# Fitting a Minibinder to Thiol Peroxidase

The surface of thiol peroxidase that this binder covers is built mostly from loops and a stretch of helix, with leucine and phenylalanine side chains lying among charged ones. An 83-residue minibinder rests its second and third helices across it.

Target sequence: MAQTHFQGEETSTSGNLPEVGSQAPEFDLVGVDLSAVRSADLAGRRIILNIFPSVDTGVCATSVRQFNERAAALDNTTVVCVSQDLPFALARFCAAEGIENVTAASAFRSTFGKDFGVVLEGSPLAGLLARSVVVIDETGKVSYTQLVDEITTEPDYDSAIAALN

Starting binder sequence: SEEEMKHALFLKVVRMFDRLEARAKERLRYFIRAGNEERVGFVKMILRQIEAIREFLEDESKHTLSSLEEAKEYIELMMGELN

A model of the two together, with the target as the first chain:
């Protein structure tokens, strides 16, 4: 388990992000159209997991827009924005924001949060996912991780993109 | 018929949704009175998801047997989280 902060107050996660160099855990998420978003279906692609508490918060929405803009220039890369929001809320968000270059996916019905060690424990955000980024290479190995120290601040987009190389 | 099954499922999901919304509002009032800030925040998050489900239920162009079954399953899971 790791520590992060919400509005300056310390909170913990259910575990640790996967180690760089390890095989990423498999995932089976639900997309905005209610279809599956599975790691097995993305095999051979580079994957950026943009993980956050909810699209209903300003920083989460900003991170999705920021990755959406950057994703347009990336080859063989899928950005998956993951939260515990239901697919219905993700669909509403993506439609309202014009999100076309990233995949929004719900972890609500899955073991994703536990498998990646990012479930928040305690505080008003208990059960939601800590703000983090995981980059997975074409072979399924983790090449970069970030657990953002303050949940209300943006992740490091440039470092995540640089890790694709 | 498939249309008759879809309509029956839709009505069932709407009844389940109404119960979920009522339960969530009741739990919110309960936790506010109890001063349980963590559970208040959690139930408020549930209520935000509920609004998105309402929009789905109001948009008939999104309804298939499959999508209505998915909505039903999510409503059941959220109801369990409110206990």
């Amino acid at each position: 388990m790791a520590q992060t902060h919400f509005q300056g107050e310390e909170t913990s996660t259910s575990g640790n992000l996967p180690e760089v160099g390890s095989q990423a855990p498999e995932f089976d998420l639900v997309g905005v159209d209610l279809s599956a978003v599975r790691s097995a279906d993305l095999a051979g692609r580079r994957i950026i997991l943009n993980i956050f508490p909810s699209v209903d918060t300003g920083v989460c929405a900003t991170s999705v827009r920021q990755f959406n803009e950057r994703a347009a220039a990336l080859d063989n890369t899928t950005v998956v924005c993951v939260s515990q929001d239901l697919p219905f809320a993700l669909a509403r968000f993506c439609a309202a924001e014009g999100i076309e270059n990233v995949t929004a996916a719900s972890a609500f019905r899955s073991t994703f949060g536990k498998d990646f060690g990012v479930v928040l424990e305690g505080s008003p955000l208990a059960g939601l996912l800590a703000r983090s980024v995981v980059v997975i290479d074409e072979t399924g190995k983790v090449s970069y991780t970030q657990l953002v120290d303050e949940i209300t601040t943006e992740p490091d987009y440039d470092s995540a993109i640089a890790a694709l190389n | 018929s498939e249309e008759e099954m879809k309509h029956a499922l839709f009505l069932k999901v709407v009844r389940m949704f109404d119960r979920l919304e009522a339960r969530a509002k009741e739990r919110l009032r309960y936790f506010i009175r109890a001063g349980n800030e963590e559970r208040v925040g959690f139930v408020k998050m549930i209520l935000r998801q509920i609004e998105a489900i309402r929009e789905f239920l109001e948009d008939e162009s999104k309804h298939t047997l499959s999508s209505l079954e998915e909505a039903k399953e999510y409503i059941e899971l959220m109801m369990g989280e409110l206990n």

Every structure here is computed, and every change in binding is a model's estimate, not a measurement. Each mutant is compared with the template, the best design so far, and all replacements are in the binder.

## 1. Position 71

Problem: Up, down or flat: predicted binding after Ala71Phe?

Solution: Down, sharply. Ala71, in helix 3, sits against the target's Phe88, and with phenylalanine there the binder finds no reliable placement. A rigid ring may be too bulky for the space that a methyl group fills.

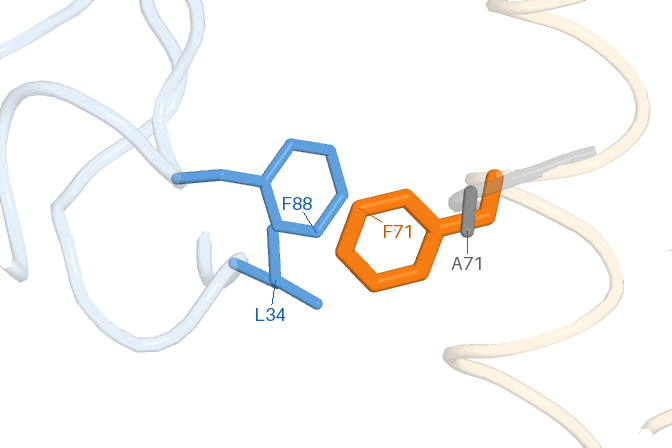
Ala71Phe, laid onto the template's pose near target Leu34 and Phe88, with the old side chain gray, the new one orange and target residues blue. Only one of the repeated predictions is pictured each time, with dashes for its possible hydrogen bonds; the text follows the consensus of the predictions, so the two can differ.

## 2. Positions 38, 77 and 78

Problem: Glu38Phe/Leu77Met/Met78Tyr and the template are predicted to bind about equally. True or false?

Solution: False; the mutant fares far worse. In the template, Glu38 of helix 2 meets the target loop at Gly122, Ser123 and Ala126, while Leu77 and Met78 of helix 3 share target Phe108. The mutant's position is too uncertain to show which replacement is responsible.

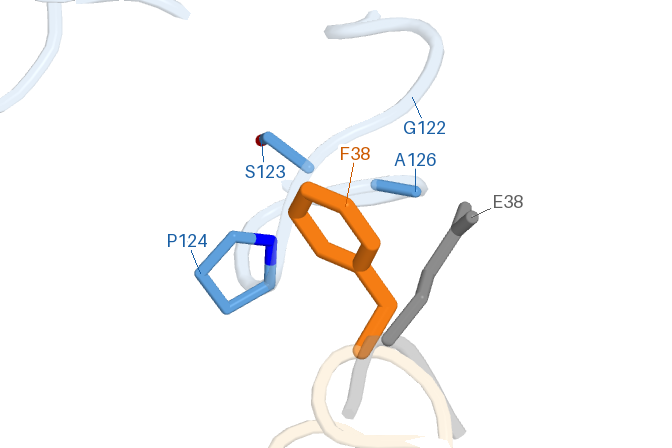
Glu38Phe, overlaid on the template's pose beside target Gly122, Ser123, Pro124 and Ala126.

## 3. Positions 38, 73, 74 and 78

Problem: Gain, loss or no change in modelled binding from Glu38Leu/Glu73Lys/Tyr74Lys/Met78Arg?

Solution: A large loss, with no dependable docking. The template's Tyr74 and Met78 cover target Leu86 and Phe108, and its Glu73 forms a salt bridge with target Arg109. Positive charges plausibly suit neither that oily patch nor the arginine, though their effects are not separated.

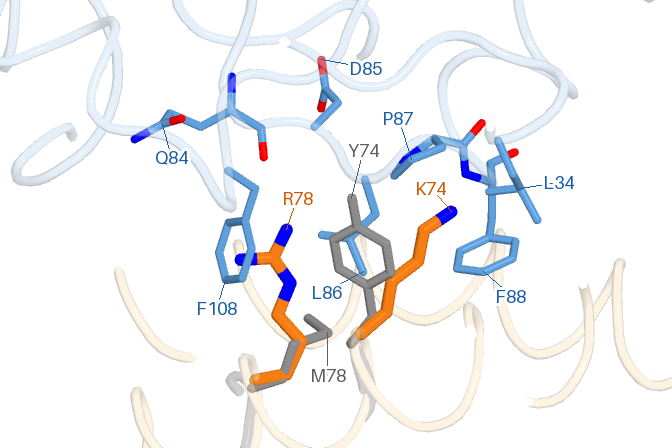
Tyr74Lys and Met78Arg, overlaid on the template's pose near target Leu86, Pro87, Phe88 and Phe108.

## 4. Positions 38, 49, 51 and 53

Problem: How does Glu38Asp/Gln49Ala/Glu51Gln/Ile53Phe look for predicted binding?

Solution: Very poor; the model cannot settle on a complex. The template's Gln49 hydrogen-bonds to target Asp85 and the backbone of Leu86, which an alanine side chain cannot do. Enlarging Ile53 might also crowd target Phe88.

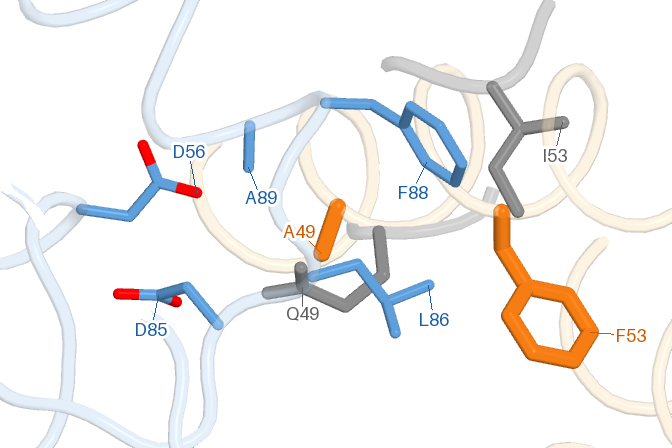
Gln49Ala and Ile53Phe with target Asp85, Leu86, Phe88 and Ala89.

## 5. Positions 38, 51 and 71

Problem: Does Glu38Ser/Glu51Leu/Ala71Tyr compromise computed binding relative to the template?

Solution: Yes, severely, leaving no trustworthy arrangement. The template's Glu51 only grazes target Arg92, so it has little contact to lose. Another ring at position 71, facing target Phe88, is the natural suspect after mutant 1, but it is not isolated here.

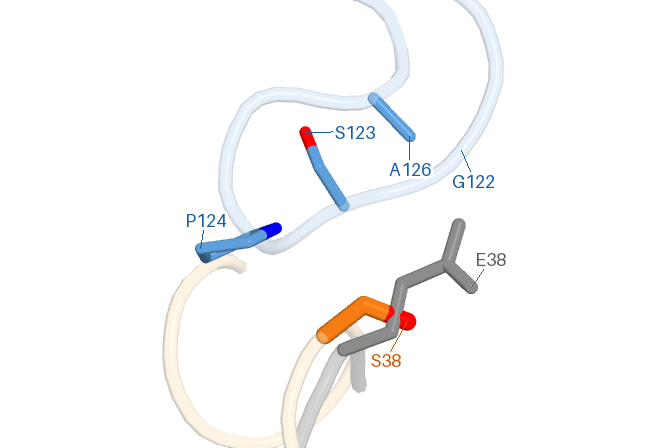
Glu38Ser, superimposed on the template's pose near target Gly122, Ser123 and Ala126.

## 6. Positions 56, 74 and 77

Problem: What would you expect Phe56Gly/Tyr74Val/Leu77Ile to do to binding strength, if anything?

Solution: Weaken it greatly, according to the prediction, which cannot place the binder securely. The template's Phe56 and Tyr74 both lean on target Phe88, and its Leu77 on Phe108 and Arg109. Removing both rings probably strips away nonpolar cover, and glycine may loosen helix 2.

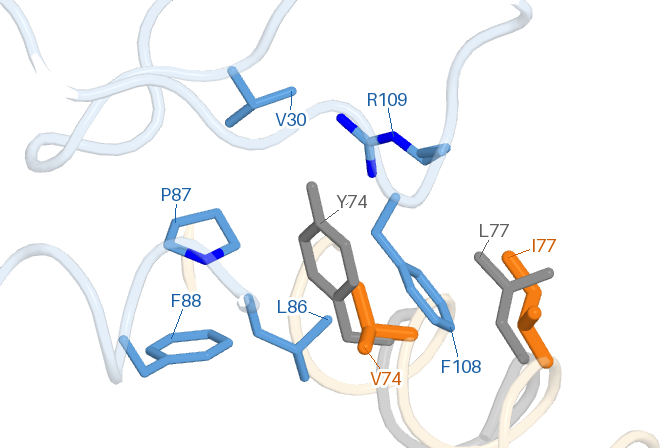
Tyr74Val and Leu77Ile, superimposed on the template's pose near target Phe88, Phe108 and Arg109.

## 7. Positions 45, 51, 56 and 71

Problem: Up, down or flat: modelled binding after Met45Leu/Glu51Thr/Phe56Lys/Ala71Gly?

Solution: Far down, and the docking is uncertain. In the template, Met45 touches target Leu128, while Phe56 and Ala71 flank target Phe88. Leucine keeps position 45 nonpolar, so a lysine and a glycine around Phe88 seem the likelier causes.

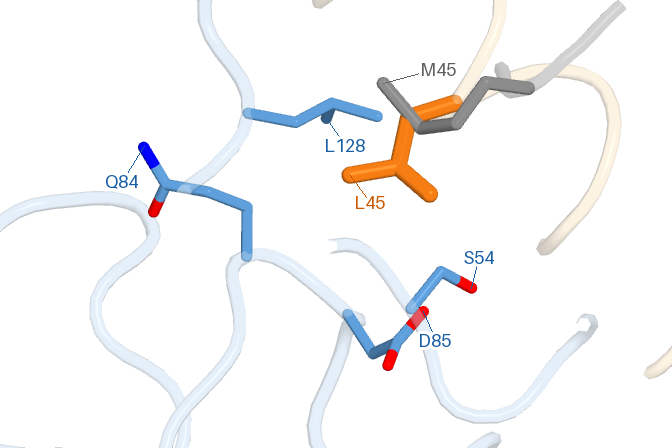
Met45Leu with target Ser54, Gln84, Asp85 and Leu128.

## 8. Positions 45, 51, 56 and 73

Problem: Met45Ile/Glu51Gln/Phe56Tyr/Glu73Arg is predicted to bind about as well as the template. True or false?

Solution: False; it does much worse. Ile45 and Tyr56 keep their partners, target Leu128 and Phe88, and Gln51 still skims Arg92. Arg73, however, loses the salt bridge to target Arg109, and the binder's Glu38 slips off Gly122. The charge reversal is a plausible, unproven cause.

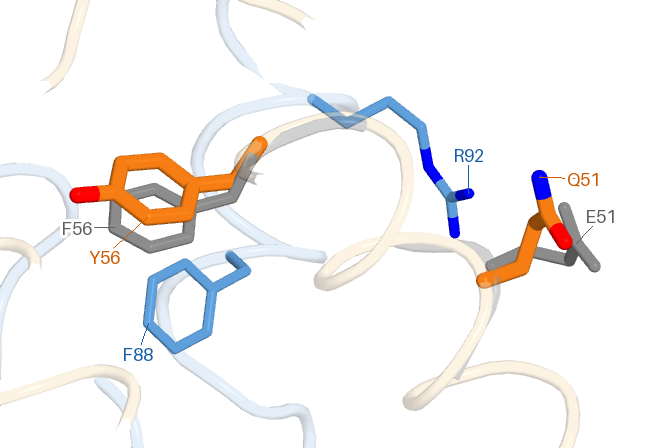
Phe56Tyr and Glu51Gln with target Phe88 and Arg92.

## 9. Positions 42, 49, 56 and 77

Problem: Gain, loss or no change in predicted binding from Phe42Met/Gln49Leu/Phe56Ala/Leu77Met?

Solution: A heavy loss, without a credible bound structure. Leucine cannot make the hydrogen bonds from position 49 to target Asp85 and Leu86, and alanine at 56 offers target Phe88 little surface. Either could matter more than replacing Phe42, which only brushes target Pro124 and Ala126.

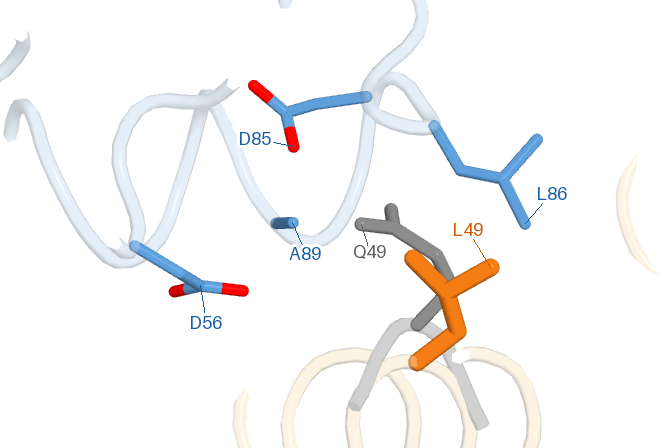
Gln49Leu with target Asp56, Asp85, Leu86 and Ala89.

## 10. Position 38

Problem: How does Glu38Leu look for computed binding?

Solution: Promising: it improves, and this mutant becomes the template. Where glutamate lay along target Gly122, Ser123 and Ala126, leucine rests on Pro124. A nonpolar side chain may suit the proline ring, and the glutamate had no salt bridge to give up. Mutant 3 also carried this replacement, so its trouble probably lay with the added positive charges.

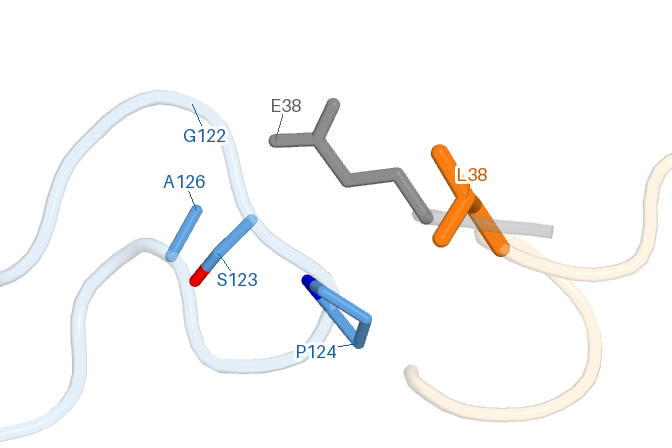
Glu38Leu with target Gly122, Ser123, Pro124 and Ala126.

## 11. Positions 56, 67 and 70

Problem: Does Phe56Ser/Ser67Ile/Glu70Met compromise predicted binding?

Solution: Yes, badly; no convincing complex emerges. The template's Ser67 and Glu70 lie by target Leu34, and Glu70 pairs with Arg109. That salt bridge is no longer possible, and serine replaces the ring facing target Phe88. Position 56 recurs among the losses, but always in company.

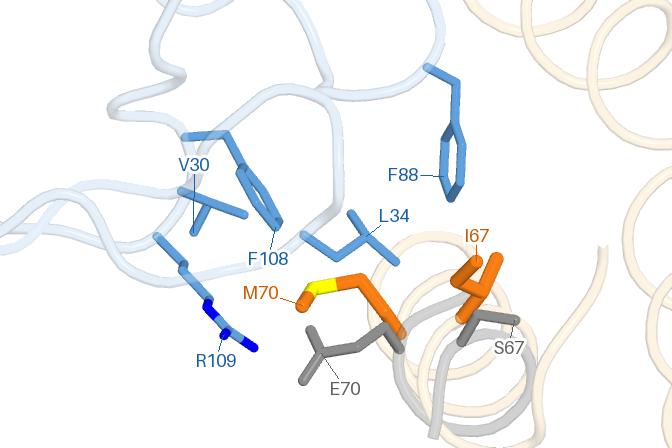
Glu70Met and Ser67Ile with target Leu34, Phe88 and Arg109.

## 12. Positions 42, 45 and 49

Problem: What would you expect Phe42Tyr/Met45Phe/Gln49Asn to do to binding?

Solution: Strengthen it, the model says, and all three replacements enter the template. Phe45 keeps methionine's contact with target Leu128 and extends to Gln84 and Asp85. The shorter Asn49 lets go of Asp85 but retains the hydrogen bond to Leu86's backbone. Tyr42 lightly meets target Gly127, Leu128 and nearby residues, where phenylalanine had no lasting contact, and Leu38 shifts from Pro124 to Ser123. Broader coverage by helix 2 may explain the gain.

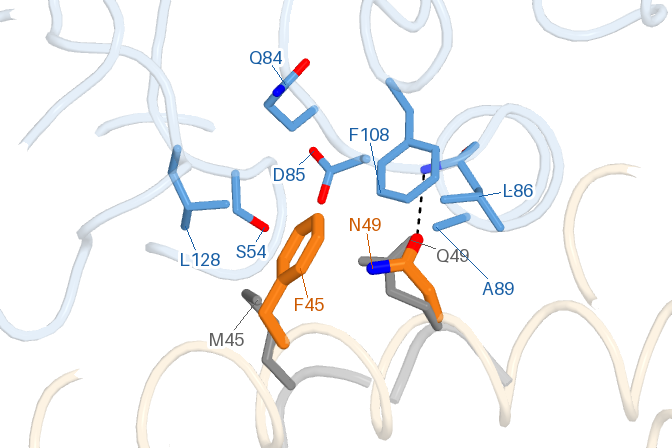
Gln49Asn and Met45Phe with target Gln84, Asp85, Leu86 and Leu128.

## 13. Position 45

Problem: Up, down or flat: predicted binding after Phe45Met?

Solution: Steeply down, with no secure placement. This reversal isolates the ring lying over target Gln84, Asp85 and Leu128. Methionine served in the starting design, so the need for phenylalanine seems to depend on its new neighbors, Tyr42 and Asn49.

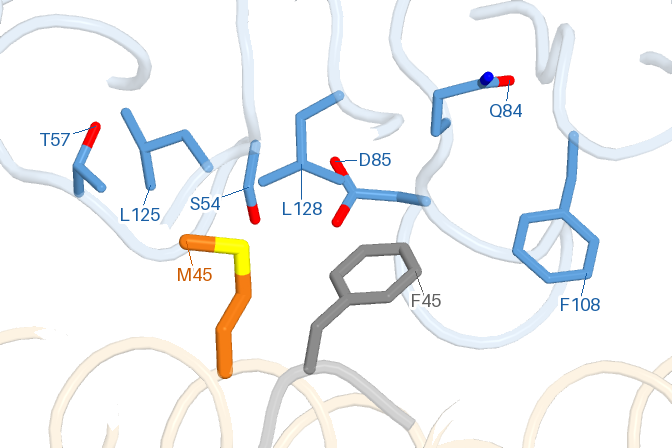
Phe45Met with target Gln84, Asp85, Phe108 and Leu128.

## 14. Positions 48, 53 and 67

Problem: Arg48Ala/Ile53Val/Ser67Trp and the template bind about equally in the model. True or false?

Solution: False; the mutant is far worse, and the binder shifts. Ala48 loses the salt bridge to target Asp56, Val53 leaves Leu86 for Ala89 and Arg92 while keeping Phe88, and the binder's Ala52 comes away from Phe88 and Ala89. Trp67 reaches target Phe88 and hydrogen-bonds to Val32's backbone, but these new contacts apparently do not compensate.

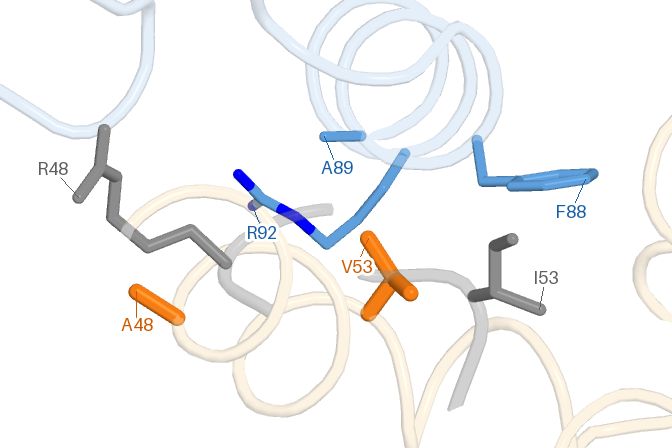
Ile53Val and Arg48Ala, with the old binder laid onto the new pose near target Phe88, Ala89 and Arg92.

## 15. Position 71

Problem: Gain, loss or no change in computed binding from Ala71Leu?

Solution: Essentially no change, so the template keeps alanine. Leucine still touches target Phe88, although the binder's Ile53 loses Leu86. The site seems to accept a larger aliphatic group without rewarding it, whereas aromatic rings fared badly on the earlier template.

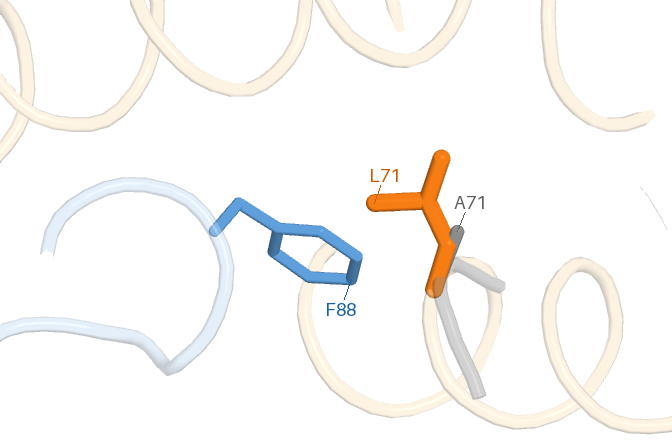
Ala71Leu with target Phe88.

## 16. Position 74

Problem: How does Tyr74Ile look for predicted binding?

Solution: Poor; it deteriorates greatly. Isoleucine retains target Leu86, Pro87, Phe88 and Phe108 but no longer reaches Arg109, and the binder's Glu73 stops nestling against that arginine too. Being nonpolar is apparently not enough: tyrosine's length and flat ring probably help it span the site.

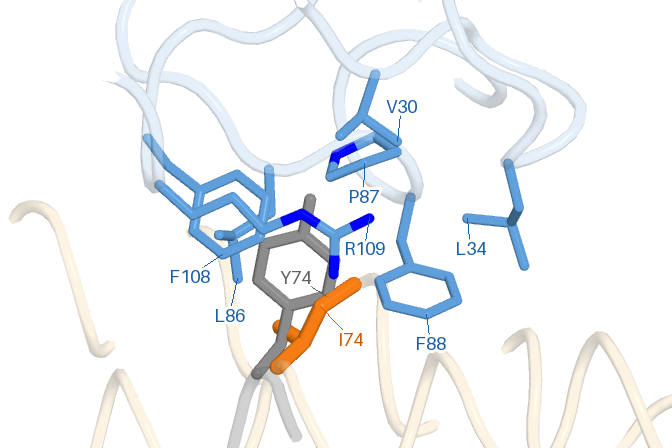
Tyr74Ile with target Leu86, Pro87, Phe88, Phe108 and Arg109.

## 17. Positions 17, 38, 55 and 70

Problem: Does Phe17Asn/Leu38Asp/Glu55Asp/Glu70Met compromise modelled binding?

Solution: No, it is an improvement, and all four replacements are kept. Asp38 lies along target Gly122, Ser123 and Ala126, as leucine does in this template, and adds a hydrogen bond to Ser123's backbone. Asp55 keeps the salt bridge to target Arg92 and now also presses against it. Met70 stays on target Leu34 and trades its salt bridge with Arg109 for packing, while Leu77 loses that arginine. Position 17, in helix 1, has no steady contact before or after. No single replacement can claim the gain.

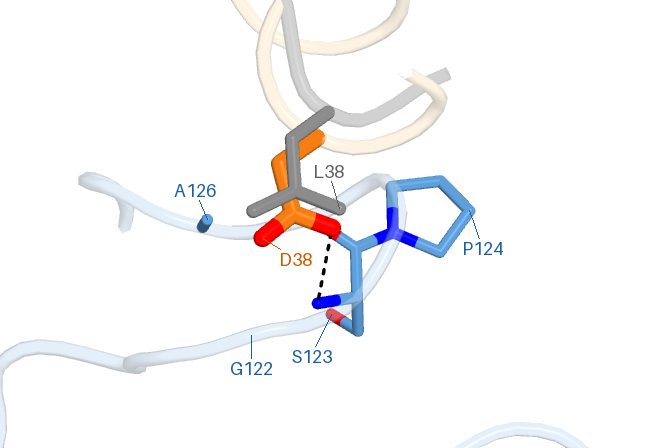
Leu38Asp with target Gly122, Ser123, Pro124 and Ala126.

## What this target wants

The best design is mutant 17, with a confidently modelled interface and much better predicted binding than the start.

Final binder sequence: SEEEMKHALFLKVVRMNDRLEARAKERLRYFIRAGNEDRVGYVKFILRNIEAIRDFLEDESKHTLSSLEMAKEYIELMMGELN

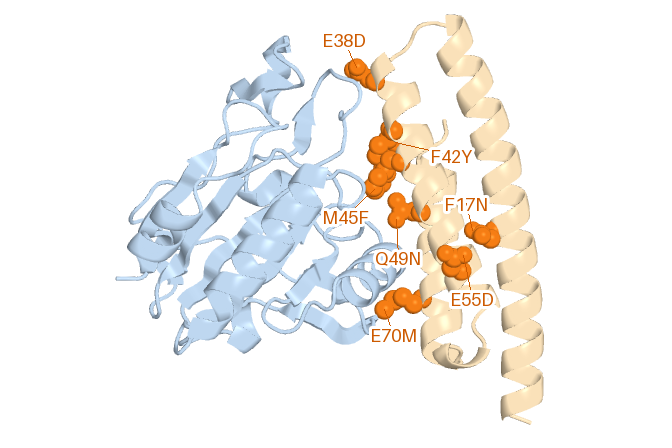
The final complex, with the target pale blue, the binder pale orange and side chains that differ from the start as orange spheres.

The predictions favor broad nonpolar cover over target Leu86, Phe88, Phe108 and Leu128. The binder's Tyr74 and, in its final setting, Phe45 have the clearest support, since replacing either alone is very costly. Ala52, Ile53, Phe56, Leu77 and Met78 complete the cover, with alanine or leucine at 71 and Tyr42 at the edge.

Around that core, the favored designs match the target's polar groups: binder Arg48 to Asp56, an acid at 55 to Arg92, Glu73 to Arg109, and an amide at 49 to Leu86's backbone. Position 38 accommodates leucine or a hydrogen-bonding aspartate, and 70 accepts methionine.

The predictions argue against an aromatic ring at 71 and a smaller side chain at 74. Less directly, they discourage replacing Phe56, removing the amide at 49, or bringing positive charge near target Arg109. Those warnings come from combined replacements and deserve caution, because Leu38, Asp38 and Met70 each appear in both a heavy predicted loss and a gain.